Engineer: The target is chemotaxis protein methyltransferase from Pseudomonadota: MLASPSREFPFTTQDFEKIRKLIYDYAGIALSPGKEDMVYGRLARRLRALGLNSFGDYLHRLEQGDQGEFELFTNSLTTNLTSFFREGHHFPALAELLRAQREHGGVLQLWCSASSTGEEAWSMAITACEAFDSLTPPVQIIATDLDTHVLETARAGIYSADEVEKLDPARVRRFFVRQTDGRYQLRSELKSLVSFRQLNLIAQSWNIRGPFDAIFCRNVMIYFDKPTQNRILQRFSPLLKPTGLLFVGHSENLYHATDLFKLRGKTIYQKA

The starting minibinder is: MERKTYYEQLDDLKHALIKKLDEVIDELYEEYGIDAMSEEEHQKLLRLFAEAFNAGNYEEAEEKVEKFDEYVEELRRRMQ

Structure prediction before any mutation:
Amino acid sequence: MLASPSREFPFTTQDFEKIRKLIYDYAGIALSPGKEDMVYGRLARRLRALGLNSFGDYLHRLEQGDQGEFELFTNSLTTNLTSFFREGHHFPALAELLRAQREHGGVLQLWCSASSTGEEAWSMAITACEAFDSLTPPVQIIATDLDTHVLETARAGIYSADEVEKLDPARVRRFFVRQTDGRYQLRSELKSLVSFRQLNLIAQSWNIRGPFDAIFCRNVMIYFDKPTQNRILQRFSPLLKPTGLLFVGHSENLYHATDLFKLRGKTIYQKA
Amino acid sequence: MERKTYYEQLDDLKHALIKKLDEVIDELYEEYGIDAMSEEEHQKLLRLFAEAFNAGNYEEAEEKVEKFDEYVEELRRRMQ
């Protein structure tokens, strides 16, 4: 039997509305009015970690430009679930795309637009290696995220045994090195395939040059309102090659943007 | 082991919901292909998912998850 939640810190409607504005302006995350309990629970942890006694003090700290806390604020307000080869049907499709473009003659360009702690971007890199049977395939991956801490984790490429040992043993042997503490690190050869950069999907300009053979934008659009999603999709379209594919997650659909993208496969889109 | 707070239980429910959507979508498309759901059915499934995901408290979230589960079972029955 659930009891009503008790709150250690006062949390007013005004506090919640200030949080909604801050996160929307900073990251484009549209919090519904009904998310007070989630927001409280997630941010109360930050207050305790900082030794603060009020949301007023916390919000003041954010408004004074504490960039490190702004990143933790943003990360606290999303539900992060990522793993290697999540939504695994995308990776055979990517391999097929890469092999079909083999006669391209140049470097194939991929963009992982919400890379988090890096599992998706590394899964794309592994897929490229498998498609070309090479640790140096003619593929370059740009992986972006707003959170600089997850990007540091991704660049290090070190993951728990629990996460890595779920993979096909042949992949583990080929692409990872087990560390003395039992964790796994991506082989150094793969690090040249992926460039991790900070990028805010709602920024007025992206310092990203296309055209791309594939864009992955998985499990992030659920946080944006429809106008924001549409603006992002409008900016993706000219960055994709005519033959390029857009991969989105299971929680996402593009039925509101059929003028830009047509469904080609399970959560895989081509330009309309 | 520490007893989970109300807020931790809410987070767990939302994490479980995400995993459930992934499993359902994978199952339906693996078994029935890209045409498993009509556009209208797919939109409804994702609408019910979003309502549960965005629920503001545990009781509301649990109610919305139940509605999502019911629709998943309706889809499965239709496809048999």

None of these binders has been made or tested; all structures and binding effects are predictions.

What does D11S/H15D do in the binder's first helix?

Analyst: It comes out ahead in the prediction and becomes the baseline. D11 formed salt bridges with the target's R42 and R45; S11 hydrogen-bonds to R42 instead. H15 rested against target T79, and D15 keeps that contact while adding a hydrogen bond to it and a salt bridge with R42. The negative charge may be better placed at 15, though neither change is tried alone.

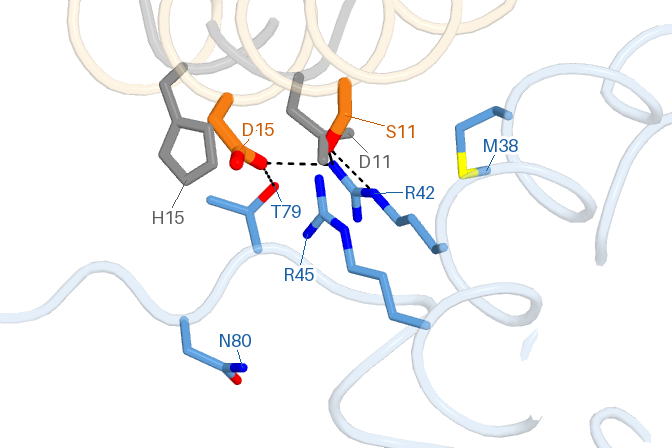
D11S/H15D near target R42, R45 and T79, with old side chains gray, new ones orange and target residues blue. Throughout, dashed lines are the polar contacts of just the one model drawn; the discussion ignores those that don't recur across predictions.

Engineer: And Y7I/I34Y, in the first helix and the following loop?

Analyst: That falls far behind the baseline, with no reliable placement on the target. Y7 lay against target P5, R7, D37, Y40 and G41, hydrogen-bonding to R7, while I34 met target H89 and K266. Isoleucine lacks tyrosine's broad ring and hydroxyl, but either change could be responsible.

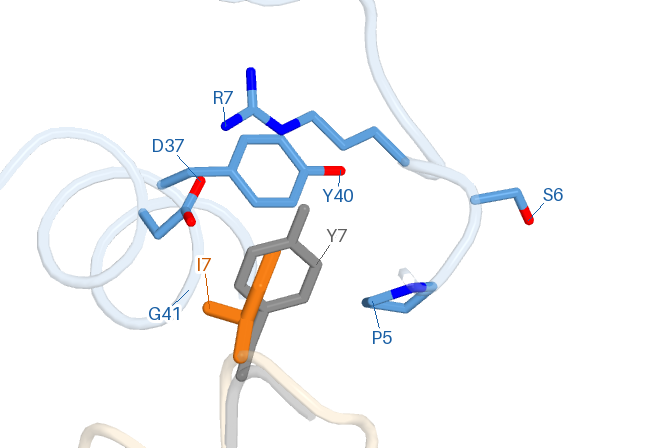
Y7I beside target P5, R7, D37 and Y40.

Engineer: What about D22K/M37H, in the same helix and loop?

Analyst: Far behind, and the binding position is uncertain. D22 formed a salt bridge with target R86, which lysine might repel despite the target's acidic E87 nearby. M37 bonded to target K266 through its backbone, as histidine could in principle. The two effects can't be separated.

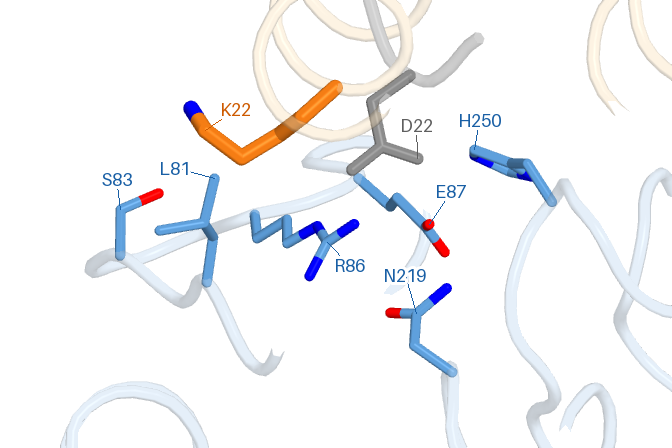
D22K near target R86, E87 and H250.

Engineer: How does H42Y fare in the second helix?

Analyst: The prediction puts it far behind. H42 hydrogen-bonded to the backbone of target H250. The longer tyrosine may fit poorly there, but no dependable complex emerges to show how.

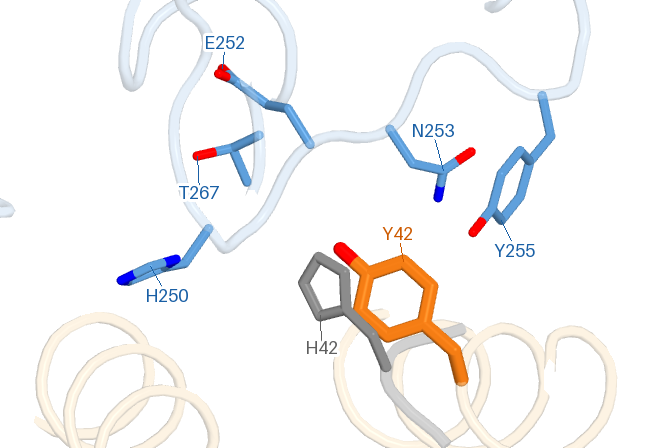
H42Y with target H250, Y255 and T267.

Engineer: Back in the first helix, Y7Q/Q9E?

Analyst: This candidate trails by a wide margin and has no trustworthy bound structure. Glutamine can hydrogen-bond but lacks the ring Y7 laid across the target. Q9E also puts a charge where the binder touched the target's nonpolar L2. Either could hurt.

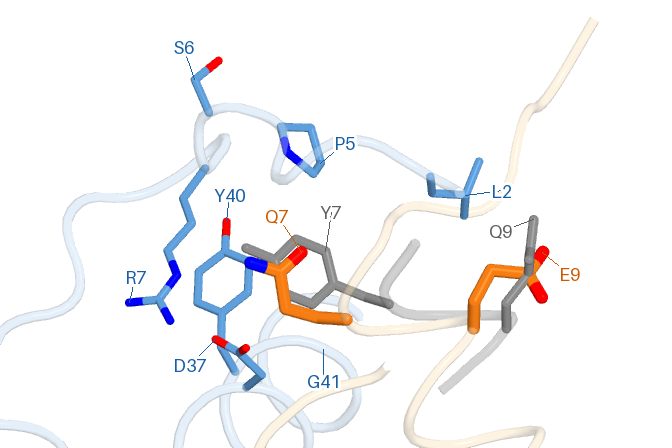
Y7Q/Q9E near target L2, R7, D37 and Y40.

Engineer: What happens with E8R/M37I?

Analyst: It lands far behind. In the first helix, E8 grazed target R45, whereas R8 meets target G28. In the loop, I37 retains the backbone bond to target K266. Binder Y6 loses its contacts with target L2 and D37, which may explain the decline without identifying the change responsible.

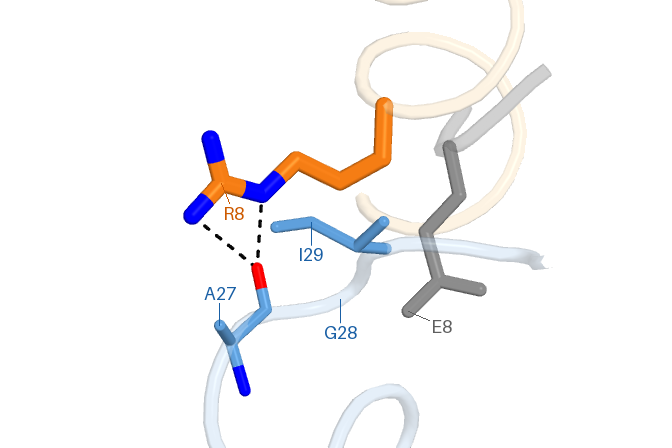
E8R near target A27, G28 and I29, with the old binder superimposed on the new pose.

Engineer: And Y58V, in the third helix?

Analyst: It comes out behind. Y58 reached target L2, while the shorter valine makes no lasting contact. Binder Y6 again loses target L2 and D37, suggesting that the large ring helps support this end of the interface.

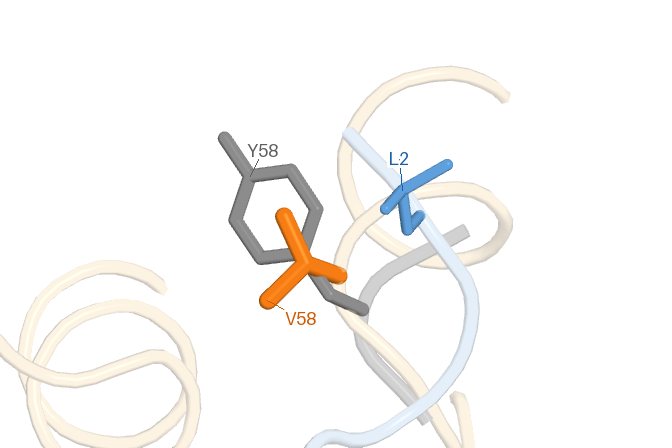
Y58V beside target L2.

Engineer: What about Y7R alone?

Analyst: Far behind, with no reliable docking. Arginine might seem a partner for target D37, but this first-helix position also touches the positively charged target R7. The patch appears to prefer tyrosine's neutral ring.

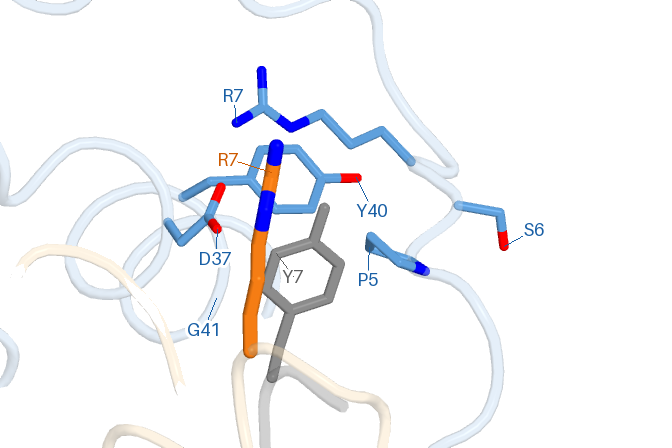
Y7R overlaid on the earlier pose, near target R7, D37 and Y40.

Engineer: And next door, Y6M?

Analyst: That also drops far behind. Y6 touched target L2, P5 and D37 and hydrogen-bonded to D37. Methionine, lacking the hydroxyl, keeps only P5. Even binder H42 loses its distant bond to target H250, so Y6 may help seat the whole binder.

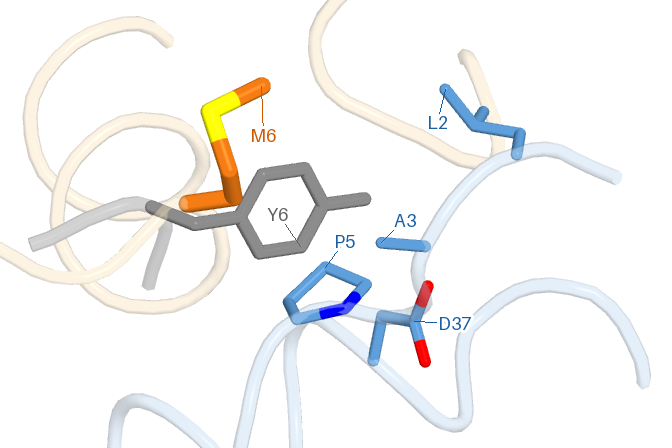
Y6M with target L2, P5 and D37.

Engineer: What does G56P do in the loop before the third helix?

Analyst: It comes out ahead, joining D11S/H15D in the baseline. Glycine only brushed target G34 and D37; proline settles against G34. Its ring adds nonpolar surface and may also stiffen the loop in a useful shape.

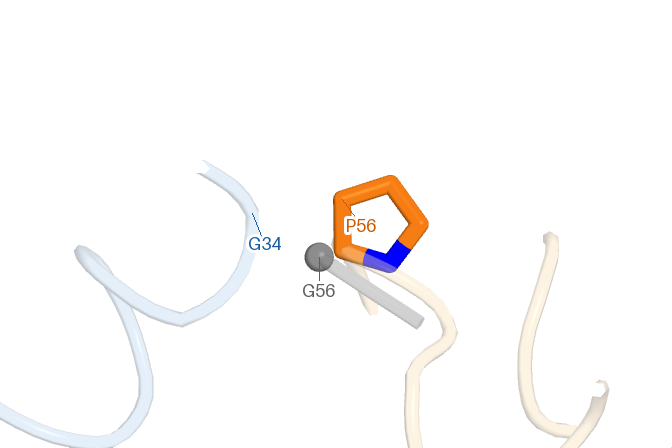
G56P beside target G34.

Engineer: How about I18F/H42Y, across the first two helices?

Analyst: The pair finishes far behind the new baseline. F18 keeps I18's contact with target T79 and adds N219 and S251. Y42 retains the bond to target H250 and touches T267. However, binder Y6 loses target D37, and binder Y7 loses target P5, so the added bulk may shift the binder. H42Y already fared badly alone, leaving F18's role unclear.

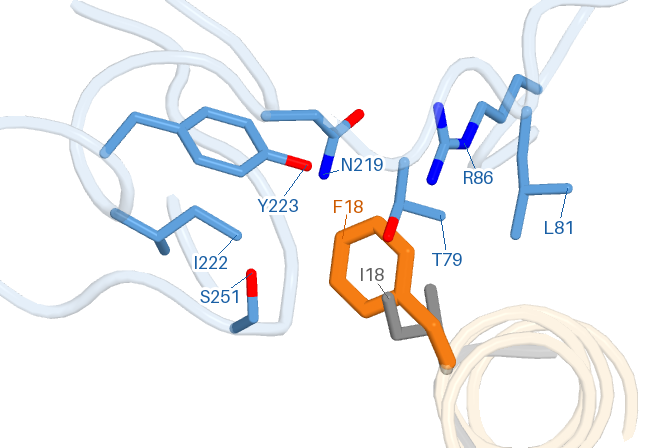
I18F among target T79, N219 and S251.

Engineer: And K14L/N54D, in those same helices?

Analyst: It comes out about level, so the baseline stays. K14 skimmed target R42, while L14 rests against the target's nonpolar M38. Position 54 only grazes target K35 either way, though binder F53 gains a backbone hydrogen bond to K35. These additions bring no clear predicted benefit.

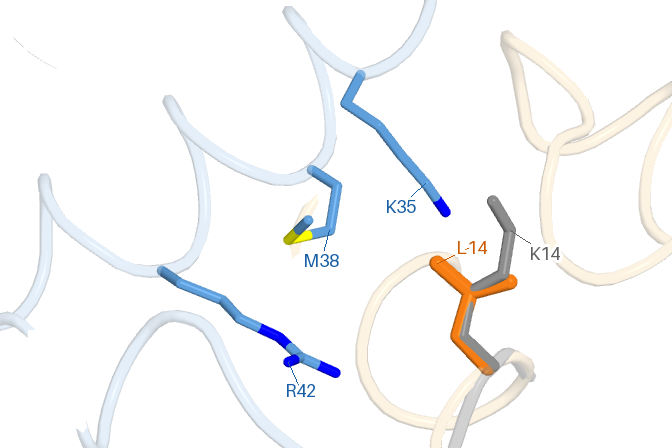
K14L near target K35, M38 and R42.

Engineer: What of L21Y in the first helix?

Analyst: The prediction places it behind. Tyrosine keeps leucine's contact with target S251 and adds a hydrogen bond to the backbone of target H250. Other contacts rearrange: some form, but binder E39 loses its salt bridge with target K266, and binder Q43 switches its hydrogen bond from target Y255 to N253. Accommodating the ring may cost more than it gains.

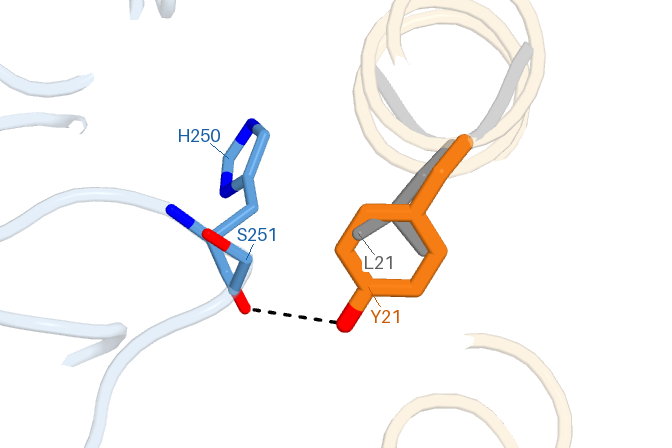
L21Y beside target H250 and S251.

Engineer: And Q43S in the second helix?

Analyst: Essentially a tie, and it isn't kept. Serine still touches target Y255 but loses glutamine's hydrogen bond to it. Binder L46 gains contact with target E252 and N253, perhaps compensating.

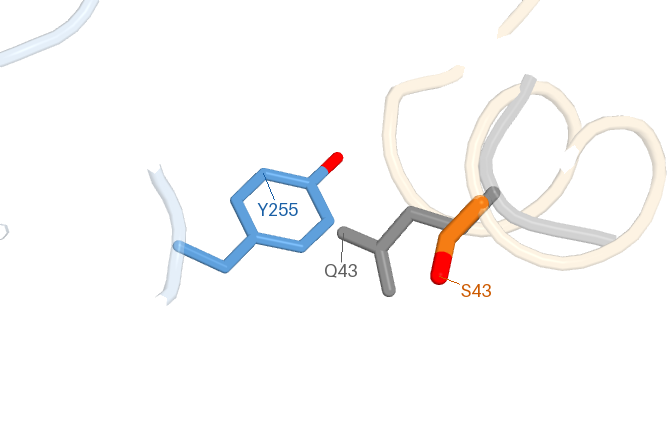
Q43S beside target Y255.

Engineer: How does Y7R/D22Y do in the first helix?

Analyst: It falls far behind, without a credible bound arrangement. The ring at 7 is gone, as is the charge at 22 that paired with target R86. Y7R was already damaging alone, so this says little about D22Y.

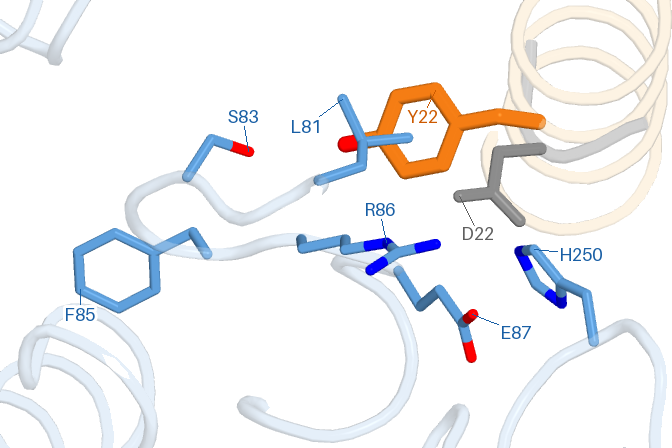
D22Y overlaid on the earlier pose, near target R86, E87 and H250.

Engineer: What about E23D/N54D?

Analyst: Roughly even with the baseline, which stands. Position 23, in the first helix, has no stable target contact with either side chain. In the second helix, D54 turns a glancing contact with target K35 into a salt bridge. Binder E8 and D12 also pair with target R48 and R45, respectively. The contacts don't explain why no gain follows.

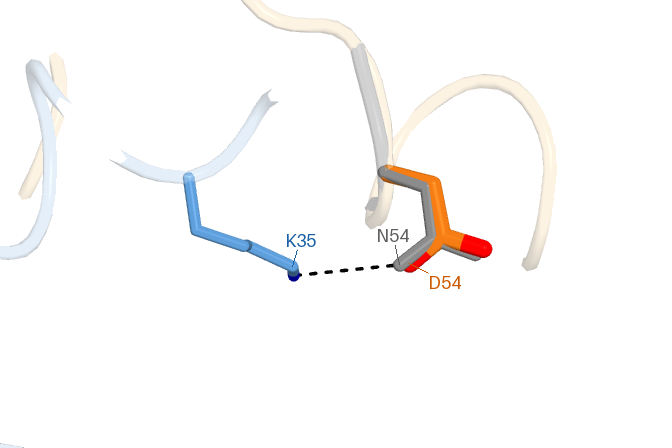
N54D beside target K35.

Engineer: Which design is best overall?

Analyst: The one carrying D11S/H15D/G56P, which comes out far ahead of the start and has a confidently predicted interface: MERKTYYEQLSDLKDALIKKLDEVIDELYEEYGIDAMSEEEHQKLLRLFAEAFNAPNYEEAEEKVEKFDEYVEELRRRMQ

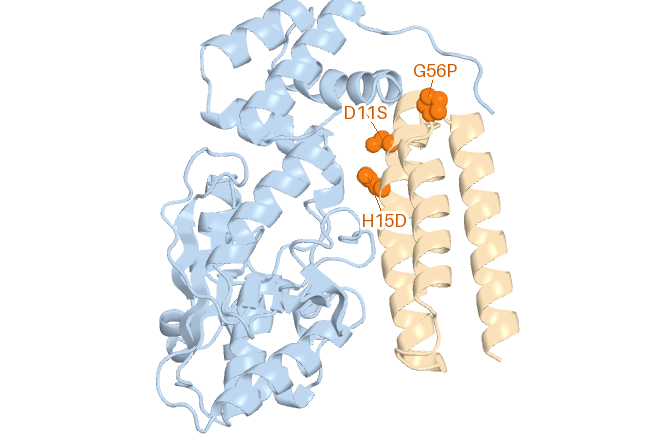
The final complex, with the target pale blue, the binder pale orange and the D11S/H15D/G56P side chains as orange spheres.

Engineer: So what does this target want from a binder?

Analyst: The predictions favor tyrosines at binder positions 6 and 7, offering rings and hydrogen bonds around target P5, R7 and D37. They favor serine at 11 together with aspartate at 15 facing target R42 and T79, and proline at 56 against target G34. Histidine at 42 and leucine at 21 suit the target's H250 and S251. An acid at 22, facing target R86, looks worth keeping, though it is never changed alone.

They disfavor replacing either first-helix tyrosine at 6 or 7, shrinking binder Y58 to valine, or putting tyrosine at 21 or 42. Binder positions 14, 23, 43 and 54 tolerate the changes tried, but extra contacts alone don't ensure better predicted binding, especially when established ones are lost.